Client: The target is an IS200/IS605 family transposase from bacteria.

Target sequence: MPHRSFSKIYLHITWHTKENRPLIDQKSLKSLQQLVRIRCEIEREVQFITFGGYQNYVHLAVKIPPTLNISKWIGEIKGYTSHELTTRTQTKQFSWQEGYGVVSFSSRDFNMIVNYVENQEEHHQSNNLFDNLEKITE

Starting antibody Fv: VH: EVQLVESGGGLVQPGGSLRLSCAASGFEFKIYYMHWVRQAPGKGLEWVGWIRIYNGKTDYADSVKGRFTISADTSKNTAYLQMNSLRAEDTAVYYCARLRGADSYWGQGTLVTVSS VL: DIQMTQSPSSLSASVGDRVTITCRASQDILGFLAWYQQKPGKAPKLLIYSADKLDSGVPSRFSGSGSGTDFTLTISSLQPEDFATYYCQQYFSTRLTFGQGTKVEIK

The two are predicted to dock like this:
Amino acid sequence: MPHRSFSKIYLHITWHTKENRPLIDQKSLKSLQQLVRIRCEIEREVQFITFGGYQNYVHLAVKIPPTLNISKWIGEIKGYTSHELTTRTQTKQFSWQEGYGVVSFSSRDFNMIVNYVENQEEHHQSNNLFDNLEKITE
Amino acid sequence: EVQLVESGGGLVQPGGSLRLSCAASGFEFKIYYMHWVRQAPGKGLEWVGWIRIYNGKTDYADSVKGRFTISADTSKNTAYLQMNSLRAEDTAVYYCARLRGADSYWGQGTLVTVSS
Amino acid sequence: DIQMTQSPSSLSASVGDRVTITCRASQDILGFLAWYQQKPGKAPKLLIYSADKLDSGVPSRFSGSGSGTDFTLTISSLQPEDFATYYCQQYFSTRLTFGQGTKVEIK
Repeated sequence: MPHRSFSKIYLHITWHTKENRPLIDQKSLKSLQQLVRIRCEIEREVQFITFGGYQNYVHLAVKIPPTLNISKWIGEIKGYTSHELTTRTQTKQFSWQEGYGVVSFSSRDFNMIVNYVENQEEHHQSNNLFDNLEKITE
Repeated sequence: EVQLVESGGGLVQPGGSLRLSCAASGFEFKIYYMHWVRQAPGKGLEWVGWIRIYNGKTDYADSVKGRFTISADTSKNTAYLQMNSLRAEDTAVYYCARLRGADSYWGQGTLVTVSS
Repeated sequence: DIQMTQSPSSLSASVGDRVTITCRASQDILGFLAWYQQKPGKAPKLLIYSADKLDSGVPSRFSGSGSGTDFTLTISSLQPEDFATYYCQQYFSTRLTFGQGTKVEIK
């Protein structure tokens, strides 16, 4: 009855706006962060770590339980955030592209991943992008 | 199990200094914020500040900014509250806490009394 | 900073009563609201997180509702162990703030 399994699963997740349109500005990014946070924090065993984005896509770093249905959960986040952002902002037509990228990372990479996610504008302006964190297709 | 244990409270004169410790166990320390929250006798809860463990970034309530410093030692799984230039209004029970949504773990608190 | 205003500051009630406590935020905090119970000499205990989710082990007579700026904690049938002080707390900002508290006393 008590859970005695050990689990340490970190994910970096990314997804894009429809057709990579640059729909994300500073105001909508702040809104998206809070909308994503609320969906993560509803799940007791999901730990929101950080969120970032730049123009046409976003990054989420999170710790998850092994029981989480990742694809369903990401779909729910995308549906919720698209709906809420459309209804509460001046952006009339905000939508996400189908698909997402997900990569696990270890606790030794924690600092590097979190810094990358939180400083997206700086990384794009200096053209310092990490390819393995940007992929959503093979 | 998550445990937080405060220590270092006591009696101190106005203008004095005191360092509180918060020993943490049962969780991966670096991925969390650690908060300090205080409660003056007969009063409500007041947030004092936080530290983001992994990078050492901090923030403080205006009432303590410049006088209090939060730090952490990840090798010891311990957060610290250094209190300087103490005033009578700093008299309170001080809690360390891991707080966010369903995250609600509190120490038992340590009393700091600032009196001549 | 986000100000949290609780109402009432105190109330008197009898065992079995329905008790309602409200909390208003000075800005939209979505659902980033927690409710705590505190008894004398003890650390606060989490009751509700995300405005309406019961923490593990909290009796079902407790419920939370609201979003945006207006939030409510309800105790459907007050029990002897429920006489305590209750605090709302926002965590929309990392700069946490609490309501001033509501003391629930025996009538």

Consultant: All structures and binding outcomes here are computed predictions, with nothing measured in an assay.

Client: I number each chain sequentially, with H: for heavy, L: for light and no prefix for the target. The first design is H:E28Y/H:D103T/L:Y49N/L:Y91I. How does it alter the interaction?

Consultant: H:Glu28 forms a salt bridge with Lys8 and a hydrogen bond with Tyr10, and L:Tyr91 makes a backbone hydrogen bond to Arg37. H:Asp103 grazes Gln47, while L:Tyr49 brushes Glu41, Ile42 and Arg44. The predicted interaction is greatly diminished, with no reliable pose. Losing the Lys8 charge pair may contribute, but the four substitutions cannot be separated.

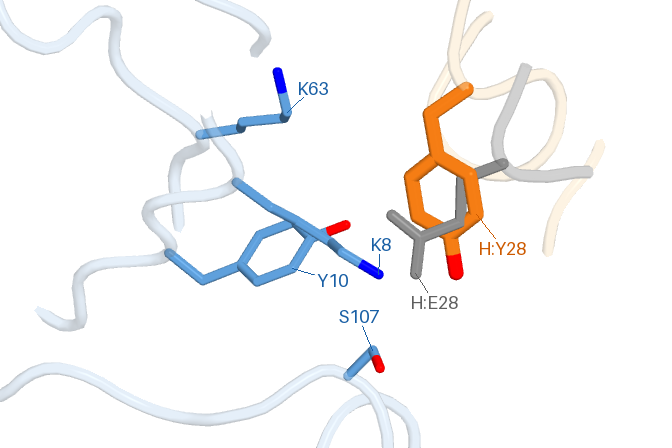
H:E28Y near Lys8 and Tyr10, with the old side chain gray, the new one orange and target residues blue. These views use one predicted model apiece and draw its polar contacts as dashes; the text goes by what most predictions agree on, which may be fewer bonds.

Client: Is complex formation favoured or disfavoured by H:R100S?

Consultant: H:Arg100, in CDR-H3, packs against Glu41 and forms a salt bridge with it, but lies near the like-charged Arg37. Formation is predicted to be disfavoured. Serine hydrogen-bonds to Gln47 instead, and contacts appear from H:Tyr54 to Glu118 and from L:Leu30 to Ile38. These gains fall short, perhaps because a small, flexible residue supports the loop poorly.

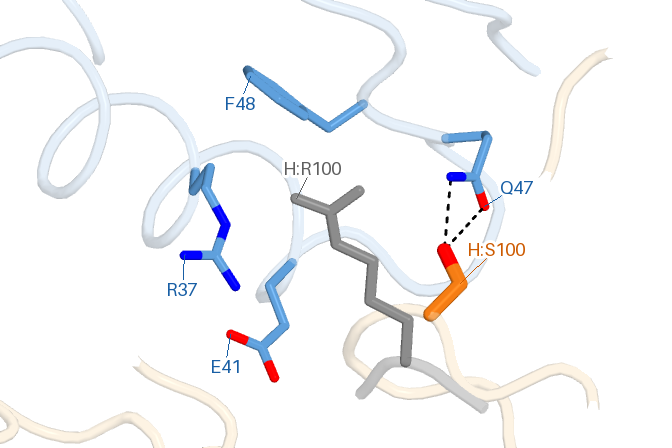
H:R100S with Arg37, Glu41 and Gln47.

Client: What happens to predicted affinity with L:F92N?

Consultant: L:Phe92, in CDR-L3, rests on Gln34 and bonds to Arg37 through its backbone. Predicted affinity falls. Asparagine keeps that bond and adds one to Gln34, but the ring's packing goes, as does that of L:Phe32 on Gln34. This helix probably gains more from aromatic cover than from another polar contact.

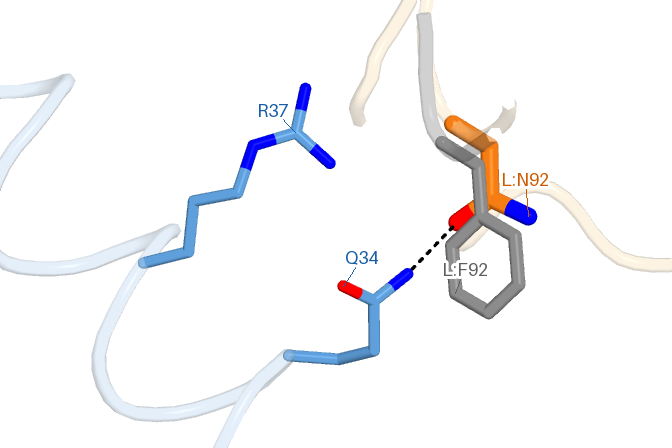
L:F92N beside Gln34 and Arg37.

Client: How does H:R52I alter the interaction?

Consultant: H:Arg52, in CDR-H2, forms a salt bridge with Glu118 and a hydrogen bond to the Ile49 backbone. The modelled interaction is sharply diminished, and no dependable pose emerges. Isoleucine can make neither side-chain bond, so this lone substitution suggests that a long, positively charged donor matters here.

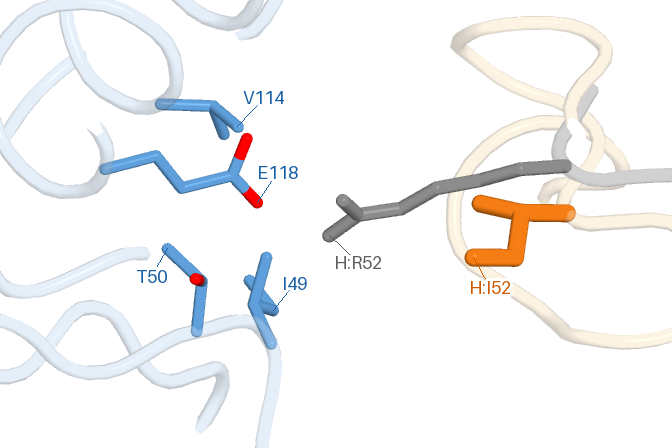
H:R52I with Ile49 and Glu118.

Client: Does H:I31V/H:Y54R/H:D103L/L:Y91F favour complex formation?

Consultant: H:Ile31 lies against Tyr10 and Phe110, and H:Tyr54 against Phe110, Asn111 and Val114. H:Asp103 skims Gln47, and L:Tyr91 has its backbone bond to Arg37. Formation is strongly disfavoured in the prediction, which finds no convincing placement. A shorter side chain and a new charge could both spoil the hydrophobic packing around Phe110, though neither is tested alone.

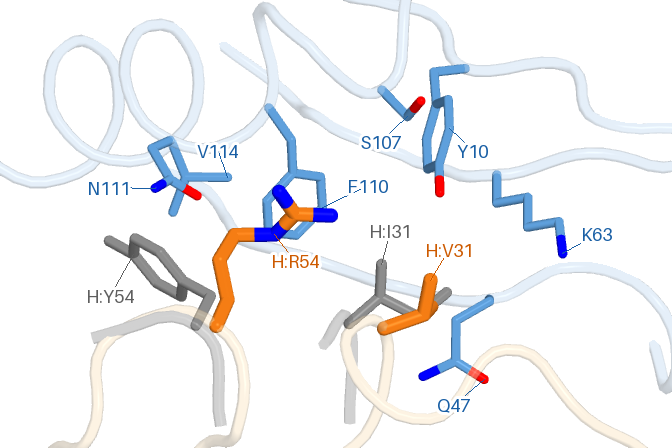
H:Y54R and H:I31V, overlaid on the parent pose, near Tyr10, Phe110 and Val114.

Client: And predicted affinity with H:R100P/L:L30I?

Consultant: H:Arg100 pairs with Glu41, and L:Leu30, in CDR-L1, touches Gln34. Predicted affinity holds about steady, so the parent sequence stays. Proline makes no lasting target contact, while isoleucine reaches both Gln34 and Arg88. L:Tyr91 now meets Glu41, and H:Tyr54 bonds to Glu118. The Glu41 salt bridge seems dispensable, with loop rigidity or the added contacts possibly compensating.

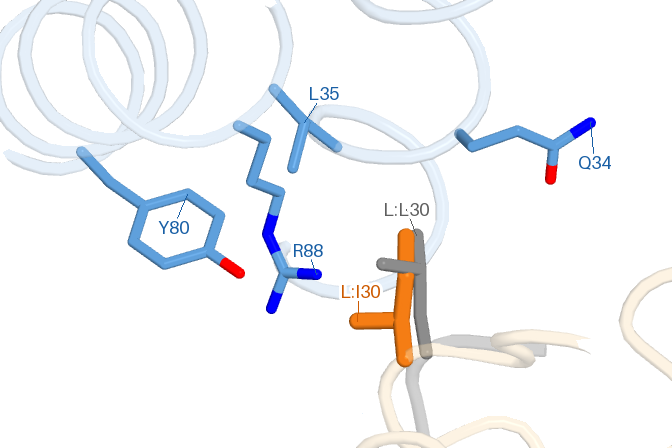
L:L30I with Gln34 and Arg88.

Client: What does L:D28S do to the interaction?

Consultant: L:Asp28, also in CDR-L1, forms a salt bridge with Arg88. The computed interaction is greatly diminished. Serine has no stable contact, and new packing between L:Leu30 and Ile38 does not make up for it. The negative charge facing Arg88 is probably an important anchor.

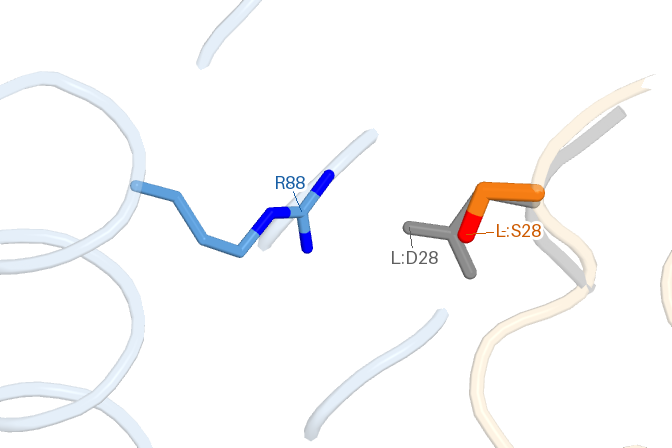
L:D28S opposite Arg88.

Client: Is complex formation favoured or disfavoured by L:K53R?

Consultant: L:Lys53, in CDR-L2, only just reaches Ile42. Formation is predicted to be favoured, and this design becomes the parent sequence. Arginine packs properly against Ile42. The charge is unchanged, so the likely benefit is its longer reach and broad, flat guanidinium group.

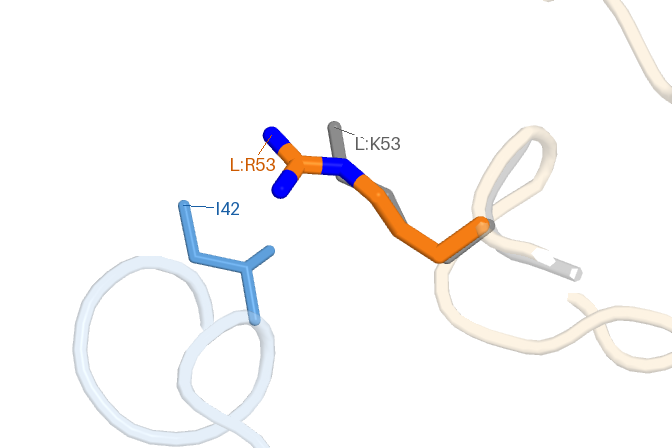
L:K53R beside Ile42.

Client: How does predicted affinity respond to H:R100S/L:F32L/L:S50E/L:Y91E?

Consultant: In this parent, H:Arg100 engages Glu41 and the Phe48 backbone. L:Phe32 covers Gln34, Arg37 and Ile38, L:Ser50 grazes Glu41 and Ile42, and L:Tyr91 bonds to Arg37. Predicted affinity falls steeply, leaving no trustworthy pose. H:R100S was already unfavourable alone. Losing a ring and adding acids near Glu41 may compound that.

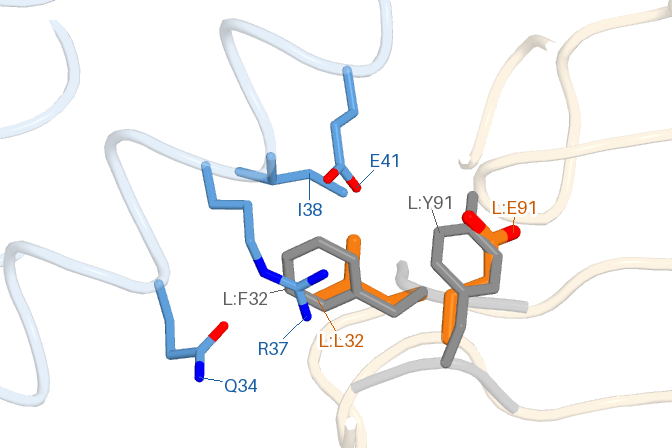
L:F32L and L:Y91E, overlaid on the parent pose, with Gln34, Arg37, Ile38 and Glu41.

Client: How does H:Y54K/L:Y49L alter the interaction?

Consultant: H:Tyr54 sits on Phe110, Asn111 and Val114, and here also bonds to Asn115. The framework residue L:Tyr49 now packs against Ile42. The predicted interaction is much diminished, without a credible pose. Both substitutions remove a ring from a partly hydrophobic surface, and either could be responsible.

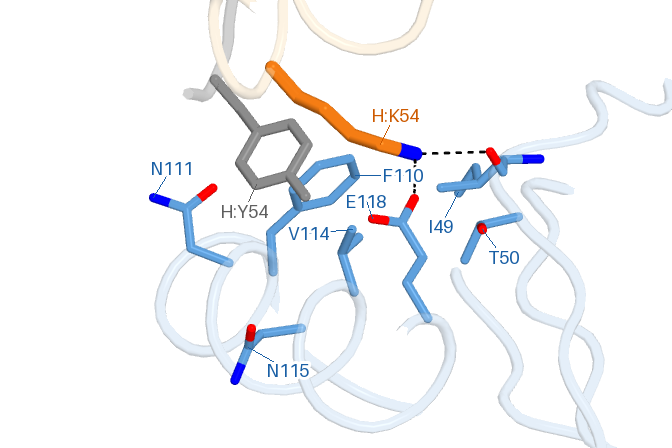
H:Y54K with Phe110, Asn111, Val114 and Asn115.

Client: Does H:I31H/H:G101K/L:F32Y/L:Y49F favour complex formation?

Consultant: H:Ile31 contacts Tyr10 and Phe110, and H:Gly101 lightly touches Glu41. L:Phe32 spans Gln34, Arg37 and Ile38, and L:Tyr49 meets Ile42. Formation is predicted to be heavily disfavoured, with no well-defined pose. Lysine might crowd the space glycine leaves, or added polar groups might disturb the packing, but the cause is unresolved.

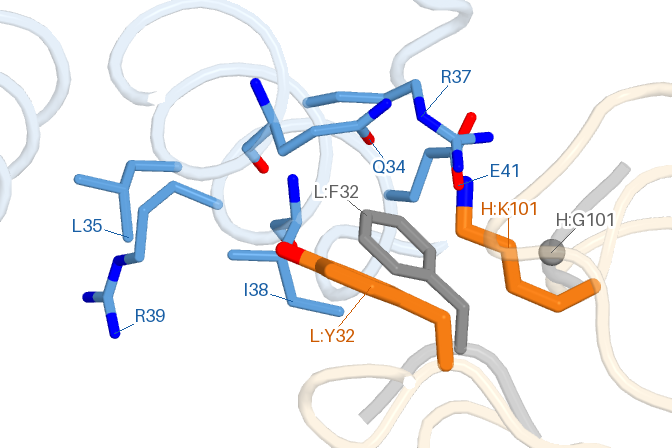
L:F32Y and H:G101K, overlaid on the parent pose, with Gln34, Arg37, Ile38 and Glu41.

Client: What is the change in predicted affinity with H:D103Q/L:S50T?

Consultant: Both original contacts are faint: H:Asp103 with Gln47, and L:Ser50 with Glu41 and Ile42. Predicted affinity rises, and both substitutions enter the parent sequence. Threonine packs against Glu41 and Ile42, while glutamine only brushes Arg44 and Gln47. H:Tyr32 gains a hydrogen bond to Gln47, and H:Arg100 shifts its packing from Glu41 to Gln47. Threonine's extra methyl plausibly fills a gap, although the pair shares the credit.

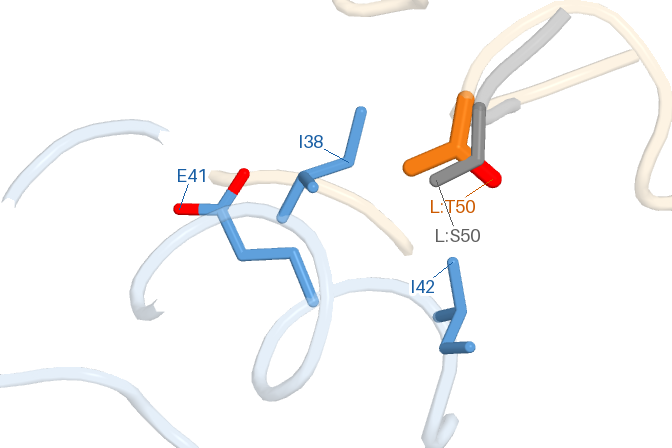
L:S50T with Ile38, Glu41 and Ile42.

Client: How does H:Y54H/H:R100W/H:Y105F/L:Y91K alter the interaction?

Consultant: H:Tyr54 covers Phe110, Asn111 and Val114, and H:Arg100 contacts Gln47 and the Phe48 backbone. H:Tyr105 has no persistent target contact, and L:Tyr91 has its backbone bond to Arg37. The modelled interaction is enhanced, so all four are carried forward.

Histidine preserves the ring packing and adds a hydrogen bond to Asn111. Tryptophan lies against Arg37, where an aromatic face may suit the positive charge. L:Lys91 keeps the backbone bond, and H:Phe105 remains out of steady contact. H:Ala102 gains packing on Glu41 and H:Gln103 on Arg44, while H:Tyr32 loses its Gln47 bond. No single substitution can be credited.

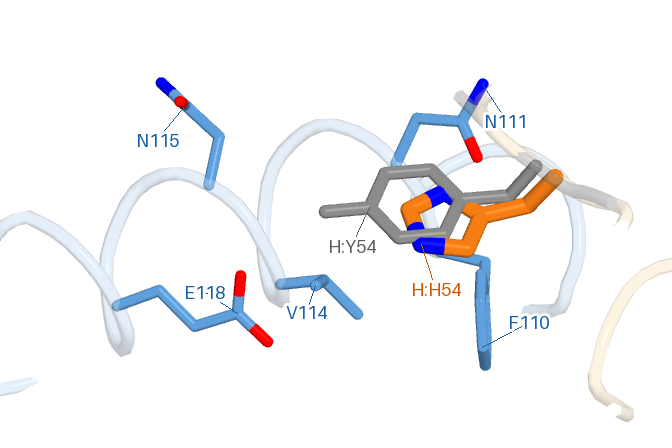
H:Y54H with Phe110, Asn111 and Val114.

Client: Is complex formation favoured or disfavoured by H:Q103R?

Consultant: H:Gln103 packs against Arg44 and hydrogen-bonds to its backbone. Neither: predicted formation is essentially unaffected, and the parent sequence stays. Arginine keeps the packing, but that bond disappears, along with the salt bridge from L:Asp55 to Arg44. The contacts do not explain why these losses cost so little.

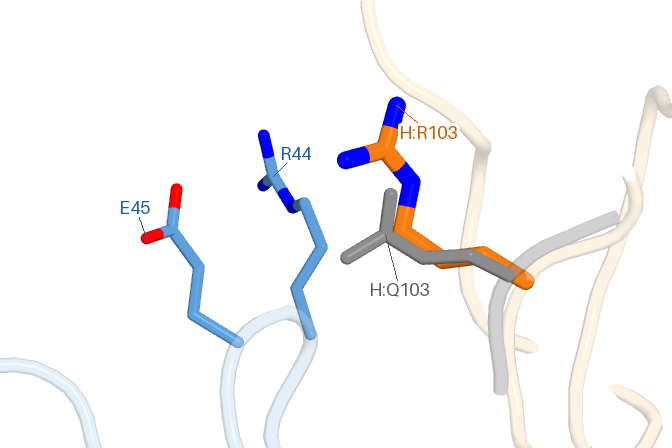
H:Q103R beside Arg44 and Glu45.

Client: Which design is best overall?

Consultant: The one carrying H:Y54H/H:R100W/H:D103Q/H:Y105F/L:S50T/L:K53R/L:Y91K. Its predicted binding is far better than that of the starting design, and its interface is modelled with confidence.

Final sequence: VH: EVQLVESGGGLVQPGGSLRLSCAASGFEFKIYYMHWVRQAPGKGLEWVGWIRIHNGKTDYADSVKGRFTISADTSKNTAYLQMNSLRAEDTAVYYCARLWGAQSFWGQGTLVTVSS VL: DIQMTQSPSSLSASVGDRVTITCRASQDILGFLAWYQQKPGKAPKLLIYTADRLDSGVPSRFSGSGSGTDFTLTISSLQPEDFATYYCQQKFSTRLTFGQGTKVEIK

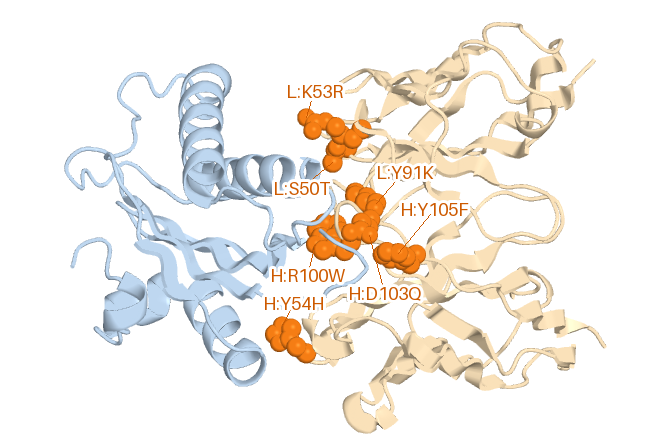
The final complex, with the target pale blue, the binder pale orange and side chains that differ from the start as orange spheres.

Client: What does this target want from a binder?

Consultant: The predictions favour keeping complementary charges, most clearly H:Arg52 opposite Glu118 and L:Asp28 opposite Arg88. The pairing of H:Glu28 with Lys8 also persists, though it is never tested alone.

They also favour close packing on two helices. The one running from Gln34 to Ile42 takes aromatic rings at L:32, L:92 and H:100, threonine at L:50 and arginine at L:53, with L:Tyr49 alongside. The one bearing Phe110 takes H:Ile31 and a ring at H:54, either tyrosine or histidine. H:103 accepts glutamine or arginine, and L:91, which bonds through its backbone, accepts tyrosine or lysine.

The predictions argue against removing either of the two clearest charge anchors, putting serine at H:100, or trading the L:92 ring for a small polar group. Long cationic side chains at H:54 are also suspect, although that evidence comes only from combined substitutions.